Tuning a nanobody against a Comamonas HNH protein

The target is an HNH domain-containing protein from Comamonas, and the sequence here may be just one domain of it. The binder is a nanobody, numbered sequentially along its chain rather than by an antibody scheme. Every complex is a model, and every binding outcome is a prediction drawn from those models.

Target sequence: MYPLQTLRKSAFKAQNGCCFYCSLPMWENNDQAAFACRFKIPKKLTPWCQSTAEHLRAQQDGGKDVRENIAAACRFCNTKRHQGRTDRAPSPEQYRARIQRLVAQGKWHPALPALTASGWPSPMRLTHRR

Starting nanobody: QVQLQESGGGLVQAGGSLRLSCAAAGRTFLIYVMGWFRQAPGKEREFVGTMILVLRRTYYADSVKGRFIISRDNAKNTVYLQMNSLKPEDTAVYYCAASTKFSDLPEDYDYWGQGTQVTVSS

Folding the sequences together gives this model.
């Protein structure tokens, strides 16, 4: 088992399967088809929901493969954070705040419209236990 | 680890308003919802309302719908409970709680504040 994959899986579990940045549900390993079915997401969009290992401090800036530096982030958020090679990339906290603001407006993630149309987030029956 | 701190409790006359704050610190990316519970003496903790943080979607107990509003600061891990049209039966210790689960059950909340007293006089 490779240490980075182990760190990603641990972060995924700790985050209840939701992206560090956008908080949308992700899939990992062989769960892509079940994920697409559960959330009624078009198959072509599900790659954007794949869990990835996110270095909070980038490797090029000396970030290490350690638990405190690895989060689980969806492929869309991870890819967009690392597009555009600039010297002044936003901090993870600034990026997260911006992304969550956009998601609250119904924007950002390509899968968000399908997720919301599927009834996500589905409440755990707020007053029921059966 | 997440730490929650409530503030803003106090004494208010019936029909009045009060705003509670709850600040989250620590590994705040571990929380999906932040919500409010209350406990009057001799009673169980009662669900007041909760917010799914990223969507700013709120859910309330029937007893407070239309009177209480949960909101969130844009840049902070802080939620507020605006309590309007307060009644003596709203008197309780109010607790902020946070969870990775969307629920109205206190046992599903992993992190709790210390509580803040709200007293509504007639």
């Amino acid at each position: 088992m490779y240490p980075l994959q182990t760190l990603r899986k641990s972060a995924f579990k700790a985050q209840n399967g939701c992206c560090f940045y956008c908080s949308l549900p992700m899939w990992e390993n062989n769960d892509q088809a079940a994920f697409a079915c559960r959330f009624k997401i078009p198959k072509k969009l599900t790659p954007w929901c794949q869990s990835t290992a996110e270095h909070l401090r980038a490797q090029q800036d000396g970030g290490k493969d350690v638990r405190e530096n690895i989060a689980a982030a969806c492929r869309f958020c991870n890819t967009k954070r690392h597009q555009g090679r600039t010297d002044r990339a936003p901090s993870p906290e600034q990026y997260r705040a911006r992304i969550q603001r956009l998601v609250a407006q119904g924007k950002w993630h390509p899968a968000l419209p399908a997720l919301t149309a599927s009834g996500w987030p589905s409440p755990m029956r707020l007053t029921h236990r059966r | 680890q997440v730490q929650l701190q409530e503030s803003g409790g106090g004494l208010v006359q019936a029909g009045g308003s009060l705003r509670l704050s709850c600040a989250a610190a620590g590994r705040t990316f571990l929380i999906y919802v932040m919500g409010w519970f209350r406990q009057a003496p001799g009673k169980e903790r009662e669900f007041v309302g909760t917010m799914i943080l990223v969507l700013r979607r709120t859910y309330y107990a029937d007893s407070v719908k239309g009177r209480f509003i949960i909101s969130r600061d844009n840049a902070k891990n802080t939620v507020y409970l605006q309590m309007n049209s307060l009644k003596p039966e709203d008197t309780a210790v109010y607790y902020c709680a946070a969870s990775t689960k969307f629920s109205d059950l206190p046992e599903d909340y992993d992190y709790w504040g210390q509580g803040t007293q709200v007293t509504v006089s007639s």

The site brings together the target's A14 to S23 stretch, a helix carrying R96, Q100 and V103, and a loop running on from W120. Each step changes the best design so far, which we call the parent.

How does D108E rate for binding? The nanobody's D108, in CDR3, has no steady hold on the target. The change is predicted to be beneficial, and it stays. E108 makes no lasting contact either, so the contacts don't explain the gain.

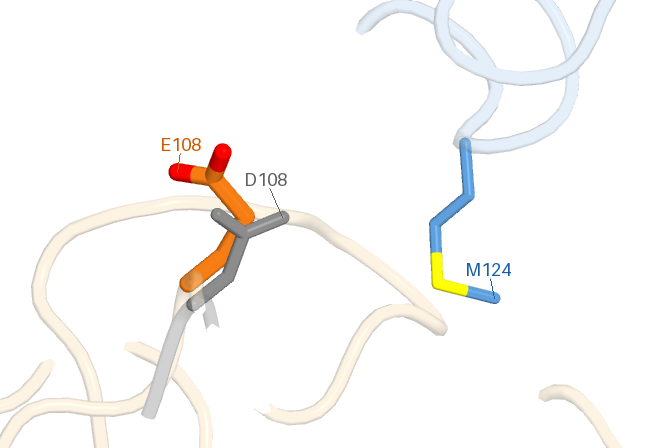
D108E near the target's M124, with the old side chain gray, the new one orange and target residues blue. Each close-up shows one of several predicted models, with close polar atoms joined by dashes; the text counts only contacts that most of the models share.

Do F102P and P106D leave binding better or worse? In CDR3, F102 rests against the target's P123 and M124, while P106 has no regular partner. Better, by prediction, and both carry forward. Neither new residue holds a steady contact, but the pose shifts: the nanobody's V54 trades the target's Q100 and V103 for W120, and L55 trades W120 for V103. Reshaping CDR3 may let CDR2 settle differently.

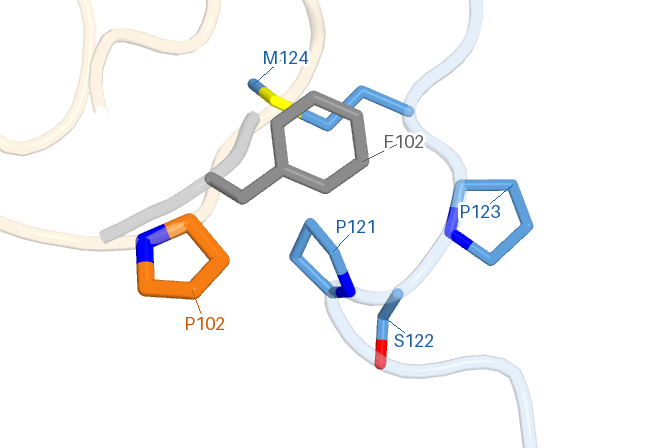
F102P beside the target's P121 to M124.

Does binding drop with L55E? This CDR2 leucine sits against the target's V103 and P121. Yes, predicted binding falls sharply, and the parent stands. The model finds no convincing placement, probably because a charged carboxylate is costly to bury against nonpolar side chains.

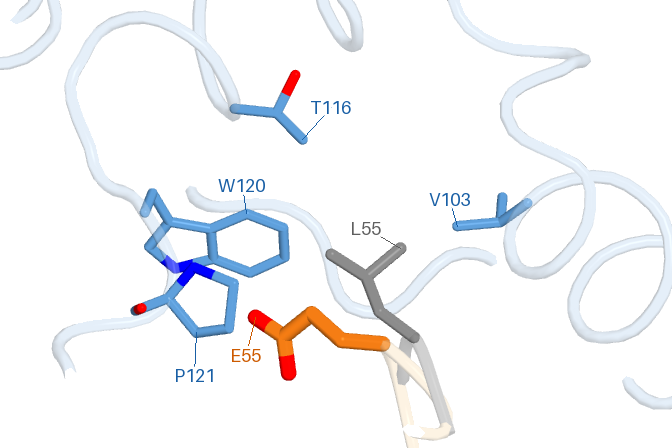
L55E laid onto the parent's pose, with the target's V103, T116, W120 and P121.

What should we make of F29D, L30V, L55W and S103R together? In CDR1, F29 touches the target's Q15, F20 and R96, and L30 touches Q15. L55 meets the target's V103 and P121, while S103 has no stable contact. The set is predicted to be very harmful, and no reliable pose emerges. Losing the ring at 29 or crowding position 55 could be responsible, but the changes can't be separated.

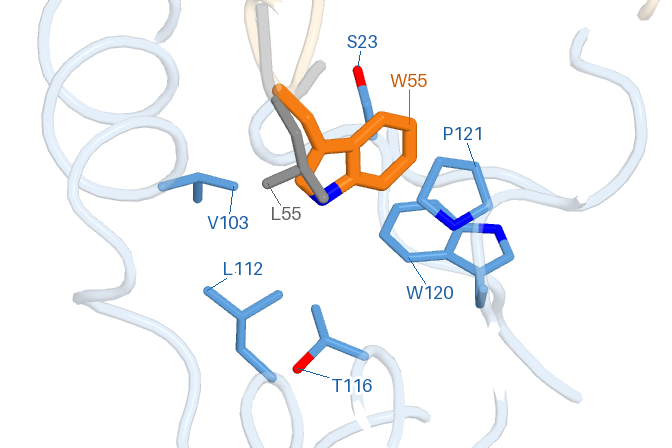
L55W laid onto the parent's pose, near the target's V103, W120 and P121.

Is the nanobody better or worse off with T100Y and D104Q? In CDR3, T100 makes a backbone hydrogen bond to the target's N16, and D104 forms a salt bridge with its R125. Far worse, the model says, with no trustworthy placement. Glutamine cannot keep the charge pairing, and a bulky tyrosine might displace the backbone.

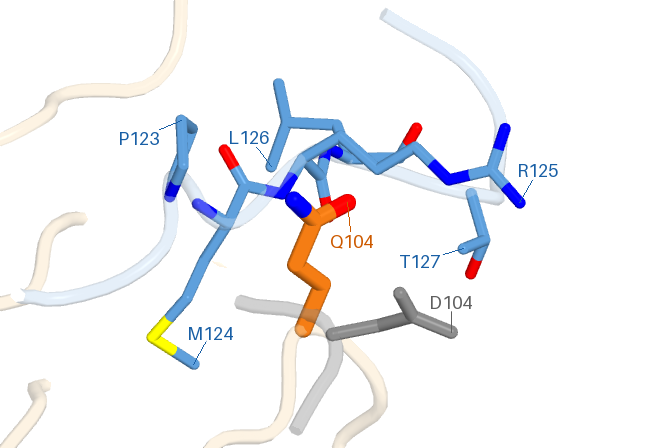
D104Q laid onto the parent's pose, beside the target's P123 to T127.

Do S103F and E107A weaken binding? In CDR3, S103 has no steady partner and E107 lies against the target's H128. No, predicted binding rises, and this becomes the parent. F103 reaches the target's C18, P25 and W120, while A107 meets its M124. The ring plausibly covers nonpolar surface that serine left unused, though the alanine may contribute too.

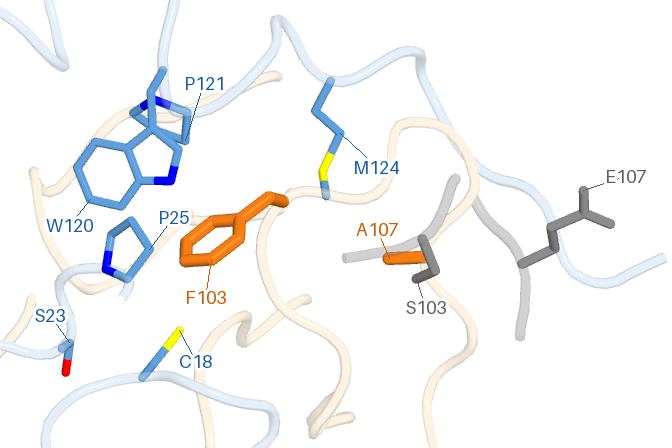
S103F and E107A with the target's C18, P25, W120 and M124, the old binder laid onto the new pose.

How does Y32H rate? In CDR1, Y32 hydrogen-bonds to the backbone of the target's Q15 and touches C18 and S23. It is most likely neutral for predicted binding, so the parent keeps tyrosine. H32 retains only the C18 contact, suggesting that a smaller polar ring is enough here.

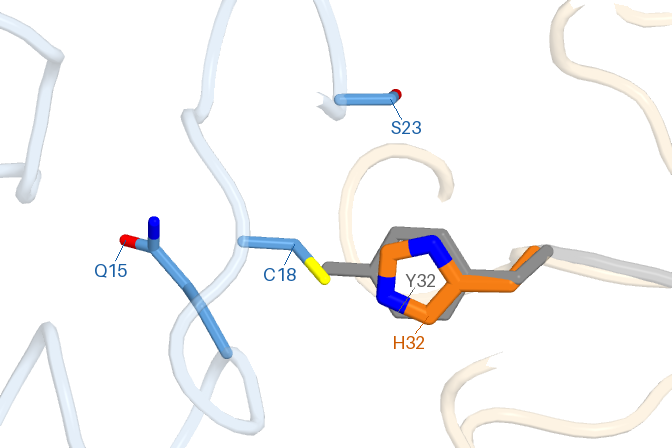
Y32H with the target's Q15, C18 and S23.

Do P102F and D104G help or hurt? The nanobody's P102 now lies against the target's N16 and C18, and D104 just grazes its M124. They hurt modeled binding and are dropped. F102 keeps C18 but loses N16, and G104 holds nothing steadily. The nanobody's V54 gains a backbone hydrogen bond with the target's A104, but trading proline away and adding glycine may leave CDR3 too loose.

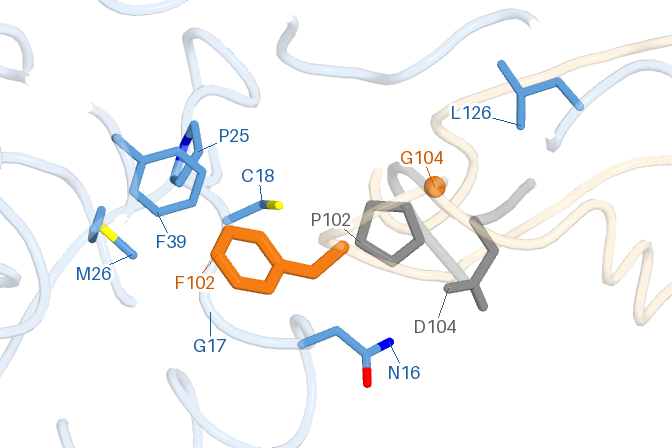
P102F and D104G with target residues including N16, C18 and L126.

Does binding fall with L30G, L55P, Y59Q and A107Y? The old residues touch the target's Q15, P121, P123 (only faintly) and M124, respectively. Yes, the predicted fall is steep, and the complex has no dependable pose. Glycine removes a packing side chain and proline may distort CDR2, though no single cause is isolated.

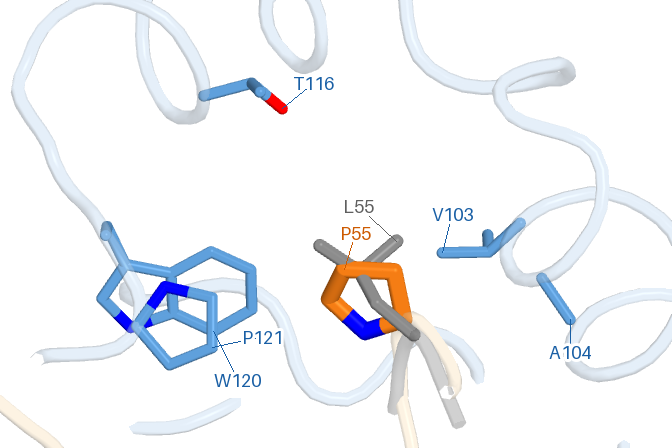
L55P with the target's V103, A104, T116, W120 and P121.

What is the verdict on T28R and F29L? In CDR1, T28 brushes the target's R96, and F29 covers its Q15, F20 and R96. The pair is predicted to be harmful and is set aside. R28 reaches the target's L56 and hydrogen-bonds to the backbone of its R67 and I70, and the nanobody's L30 picks up F20. L29 has no steady contact, however, so the additions may not repay the lost ring.

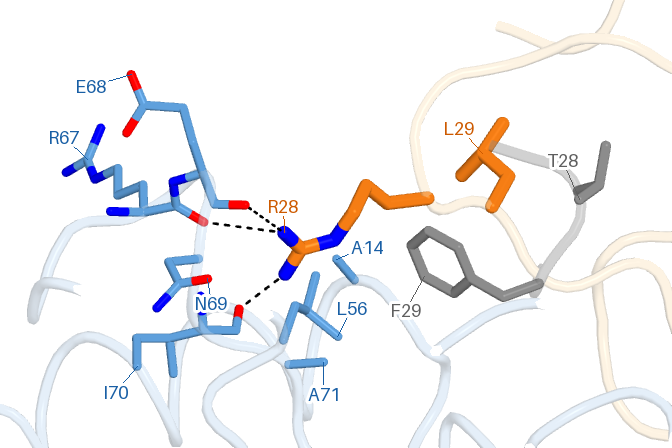
T28R and F29L near the target's A14, L56, R67 and I70, the old binder laid onto the new pose.

Is binding better or worse after F29Q and Y59L? F29 lies on the target's Q15, F20 and R96, while Y59 in CDR2 skims its P123. Much worse, as computed. Q29 has only a backbone hydrogen bond to the target's R96, L59 meets its P123 and L126, and the pose shifts. Losing aromatic packing at 29 is again a reasonable suspect.

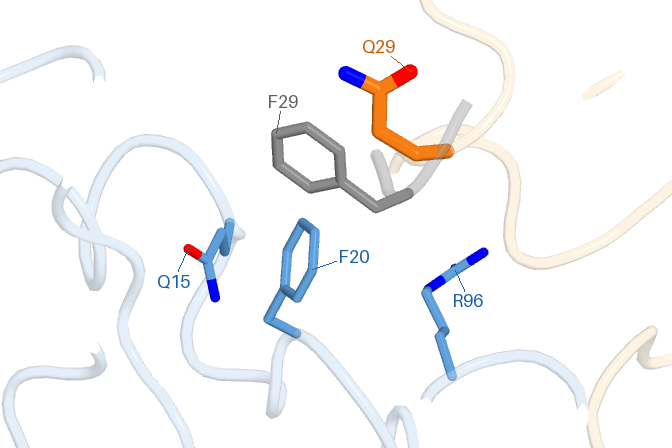
F29Q with the target's Q15, F20 and R96.

Do Y32E and D104L cost any binding? Y32 bonds to the backbone of the target's Q15 and touches C18 and S23, while D104 hardly reaches its M124. Yes, the predicted loss is large, with no credible pose. Since histidine is tolerated at 32, the trouble may be replacing a ring with a charge, although L104 could share the blame.

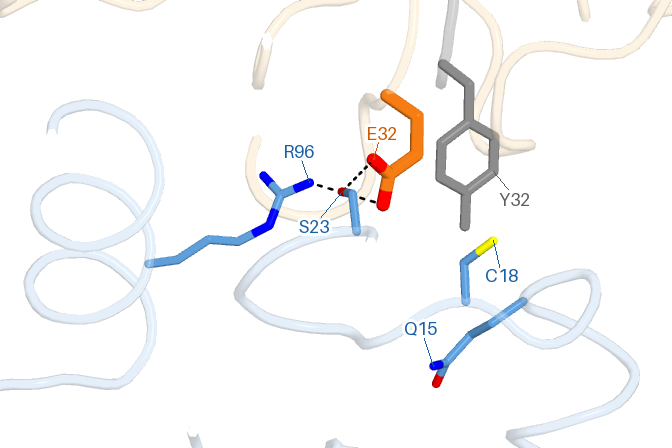
Y32E with the target's Q15, C18, S23 and R96.

How do Y32K and P102L rate? Both old residues touch the target's C18, with Y32 also meeting its Q15 and S23, and P102 its N16. Very harmful, the prediction says. The nanobody lands in a different pose, where K32 has no steady partner and L102 forms a backbone hydrogen bond with the target's W108. Changing both neighbors of C18 may undo the original seating.

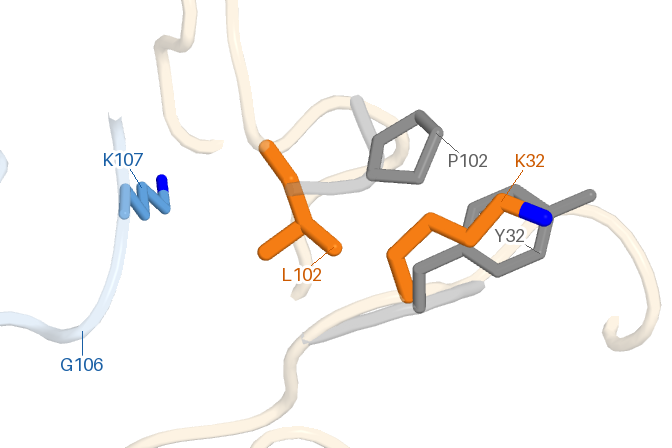
P102L and Y32K near the target's G106 and K107, the old binder laid onto the new pose.

Do F29W, L30I, F103Y and D104S make a better or worse binder? F29 touches the target's Q15, F20 and R96, and L30 its Q15. F103 sits on the target's C18, P25 and W120, while D104 grazes M124. The predicted binder is better, and all four stay. W29 keeps the target's Q15 and F20, I30 keeps Q15, and S104 still grazes M124. Y103 touches the target's C18, R38 and W120 and hydrogen-bonds to the N16 backbone. Keeping both rings while adding a polar contact may help, but the credit belongs to the set.

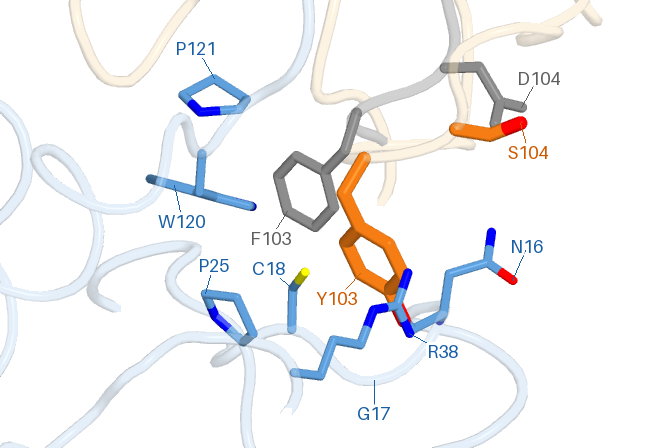
F103Y and D104S with target residues including N16, C18, R38 and W120.

Does binding go down with V54I, T100V, D106P and Y109R? V54 rests on the target's S23 and W120, and T100 makes its backbone bond to N16. D106 now forms a salt bridge with the target's R125, and Y109 touches its M124. Yes, it goes far down in the model, leaving no reliable placement. The lost salt bridge or crowding at 54 might explain it.

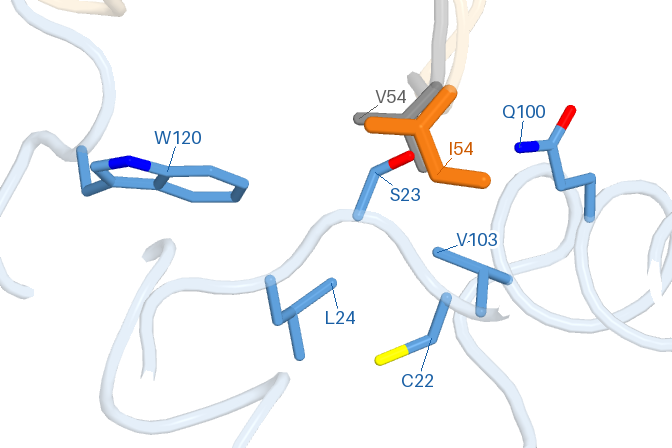
V54I with target residues including S23, V103 and W120.

How should we judge I30D and Y59K? I30 leans on the target's Q15, and Y59 on its P123. The pair is predicted to be strongly harmful, and no clear pose survives. Both changes put charge where an uncharged side chain was packing, which likely suits these spots poorly.

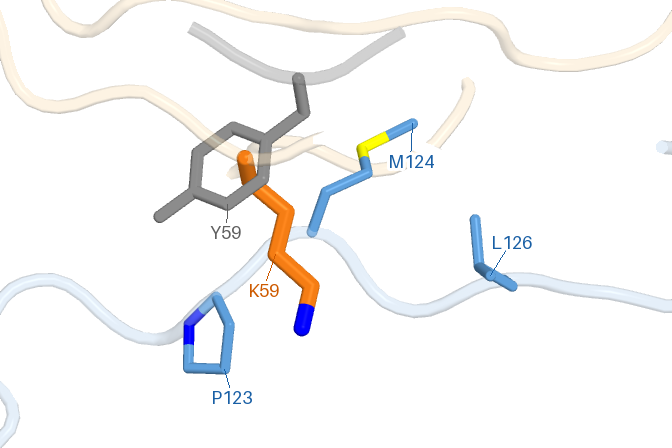
Y59K with the target's P123, M124 and L126.

Do T28Y, Y32H, R56E and R57I improve binding or worsen it? T28 brushes the target's R96, and Y32 bonds to its Q15 backbone while touching C18 and S23. In CDR2, R56 meets the target's A104, and R57 skims W120 and P121. Predicted binding improves, and all four carry forward. Y28 lies against the target's R96, H32 keeps the Q15 bond and C18 contact, E56 stays on A104, and I57 meets P121. W29 and I30 also gain the target's L56 and A14, respectively, though contacts at its R125 and L126 are lost. Y32H was neutral alone, so added packing or less positive charge near an arginine-rich target may matter more.

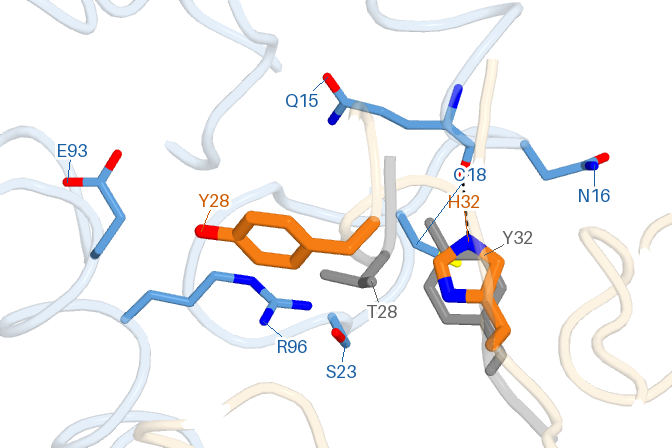
Y32H and T28Y with target residues including Q15, C18 and R96.

Do L55A and Y103F reduce binding? Both old residues touch the target's W120 and P121, and L55 also reaches V103. Yes, the predicted drop is large, and the parent stands. A55 keeps only the target's P121, F103 retains both partners and adds M124, and the nanobody's Y59 loses L126. Phenylalanine served at 103 earlier, so the shortened side chain at 55 is the likelier cause.

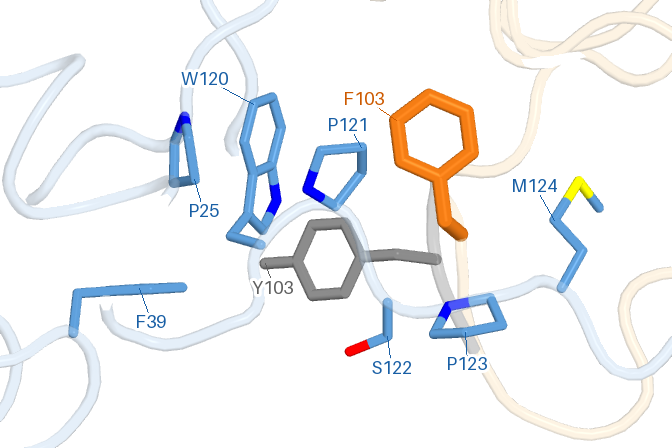
Y103F with target residues including W120, P121 and M124.

The best design overall is the one that gained T28Y, Y32H, R56E and R57I. It is predicted to bind far better than the start, with a confidently modeled interface.

Final nanobody: QVQLQESGGGLVQAGGSLRLSCAAAGRYWIIHVMGWFRQAPGKEREFVGTMILVLEITYYADSVKGRFIISRDNAKNTVYLQMNSLKPEDTAVYYCAASTKPYSLDAEYDYWGQGTQVTVSS

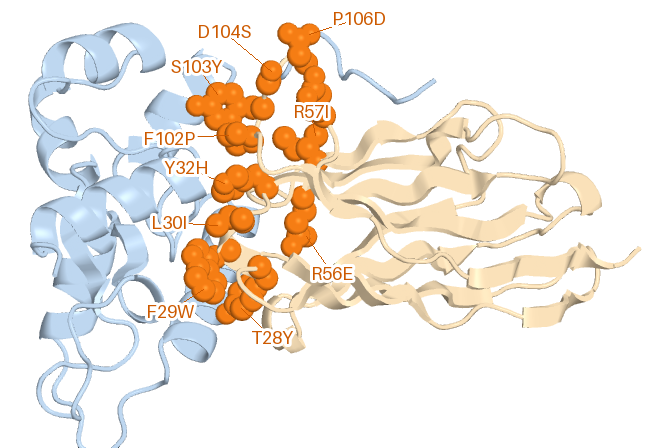
The final complex, with the target pale blue, the nanobody pale orange and side chains that differ from the start as orange spheres.

So what does this target want? The predictions favor nonpolar cover around its V103, W120 and P121, supplied by the nanobody's V54, L55 and I57 and an aromatic ring at 103. Leucine at 55 has the most direct support, since every variant replacing it fares far worse, including one single change.

Around the target's A14 to F20, they favor a large aromatic at nanobody position 29, leucine or isoleucine at 30, tyrosine or histidine at 32, and proline at 102. The best design also has Y28 against the target's R96, keeps T100 with its backbone bond to N16, and sets Y59 and L105 along the target's P123 to T127 stretch.

The models argue against charge at 55 and, less directly, at 29, 30, 32 and 59, as well as against shrinking 55 or removing the ring at 29. Most of these changes come in groups, so they are leads to test rather than settled rules.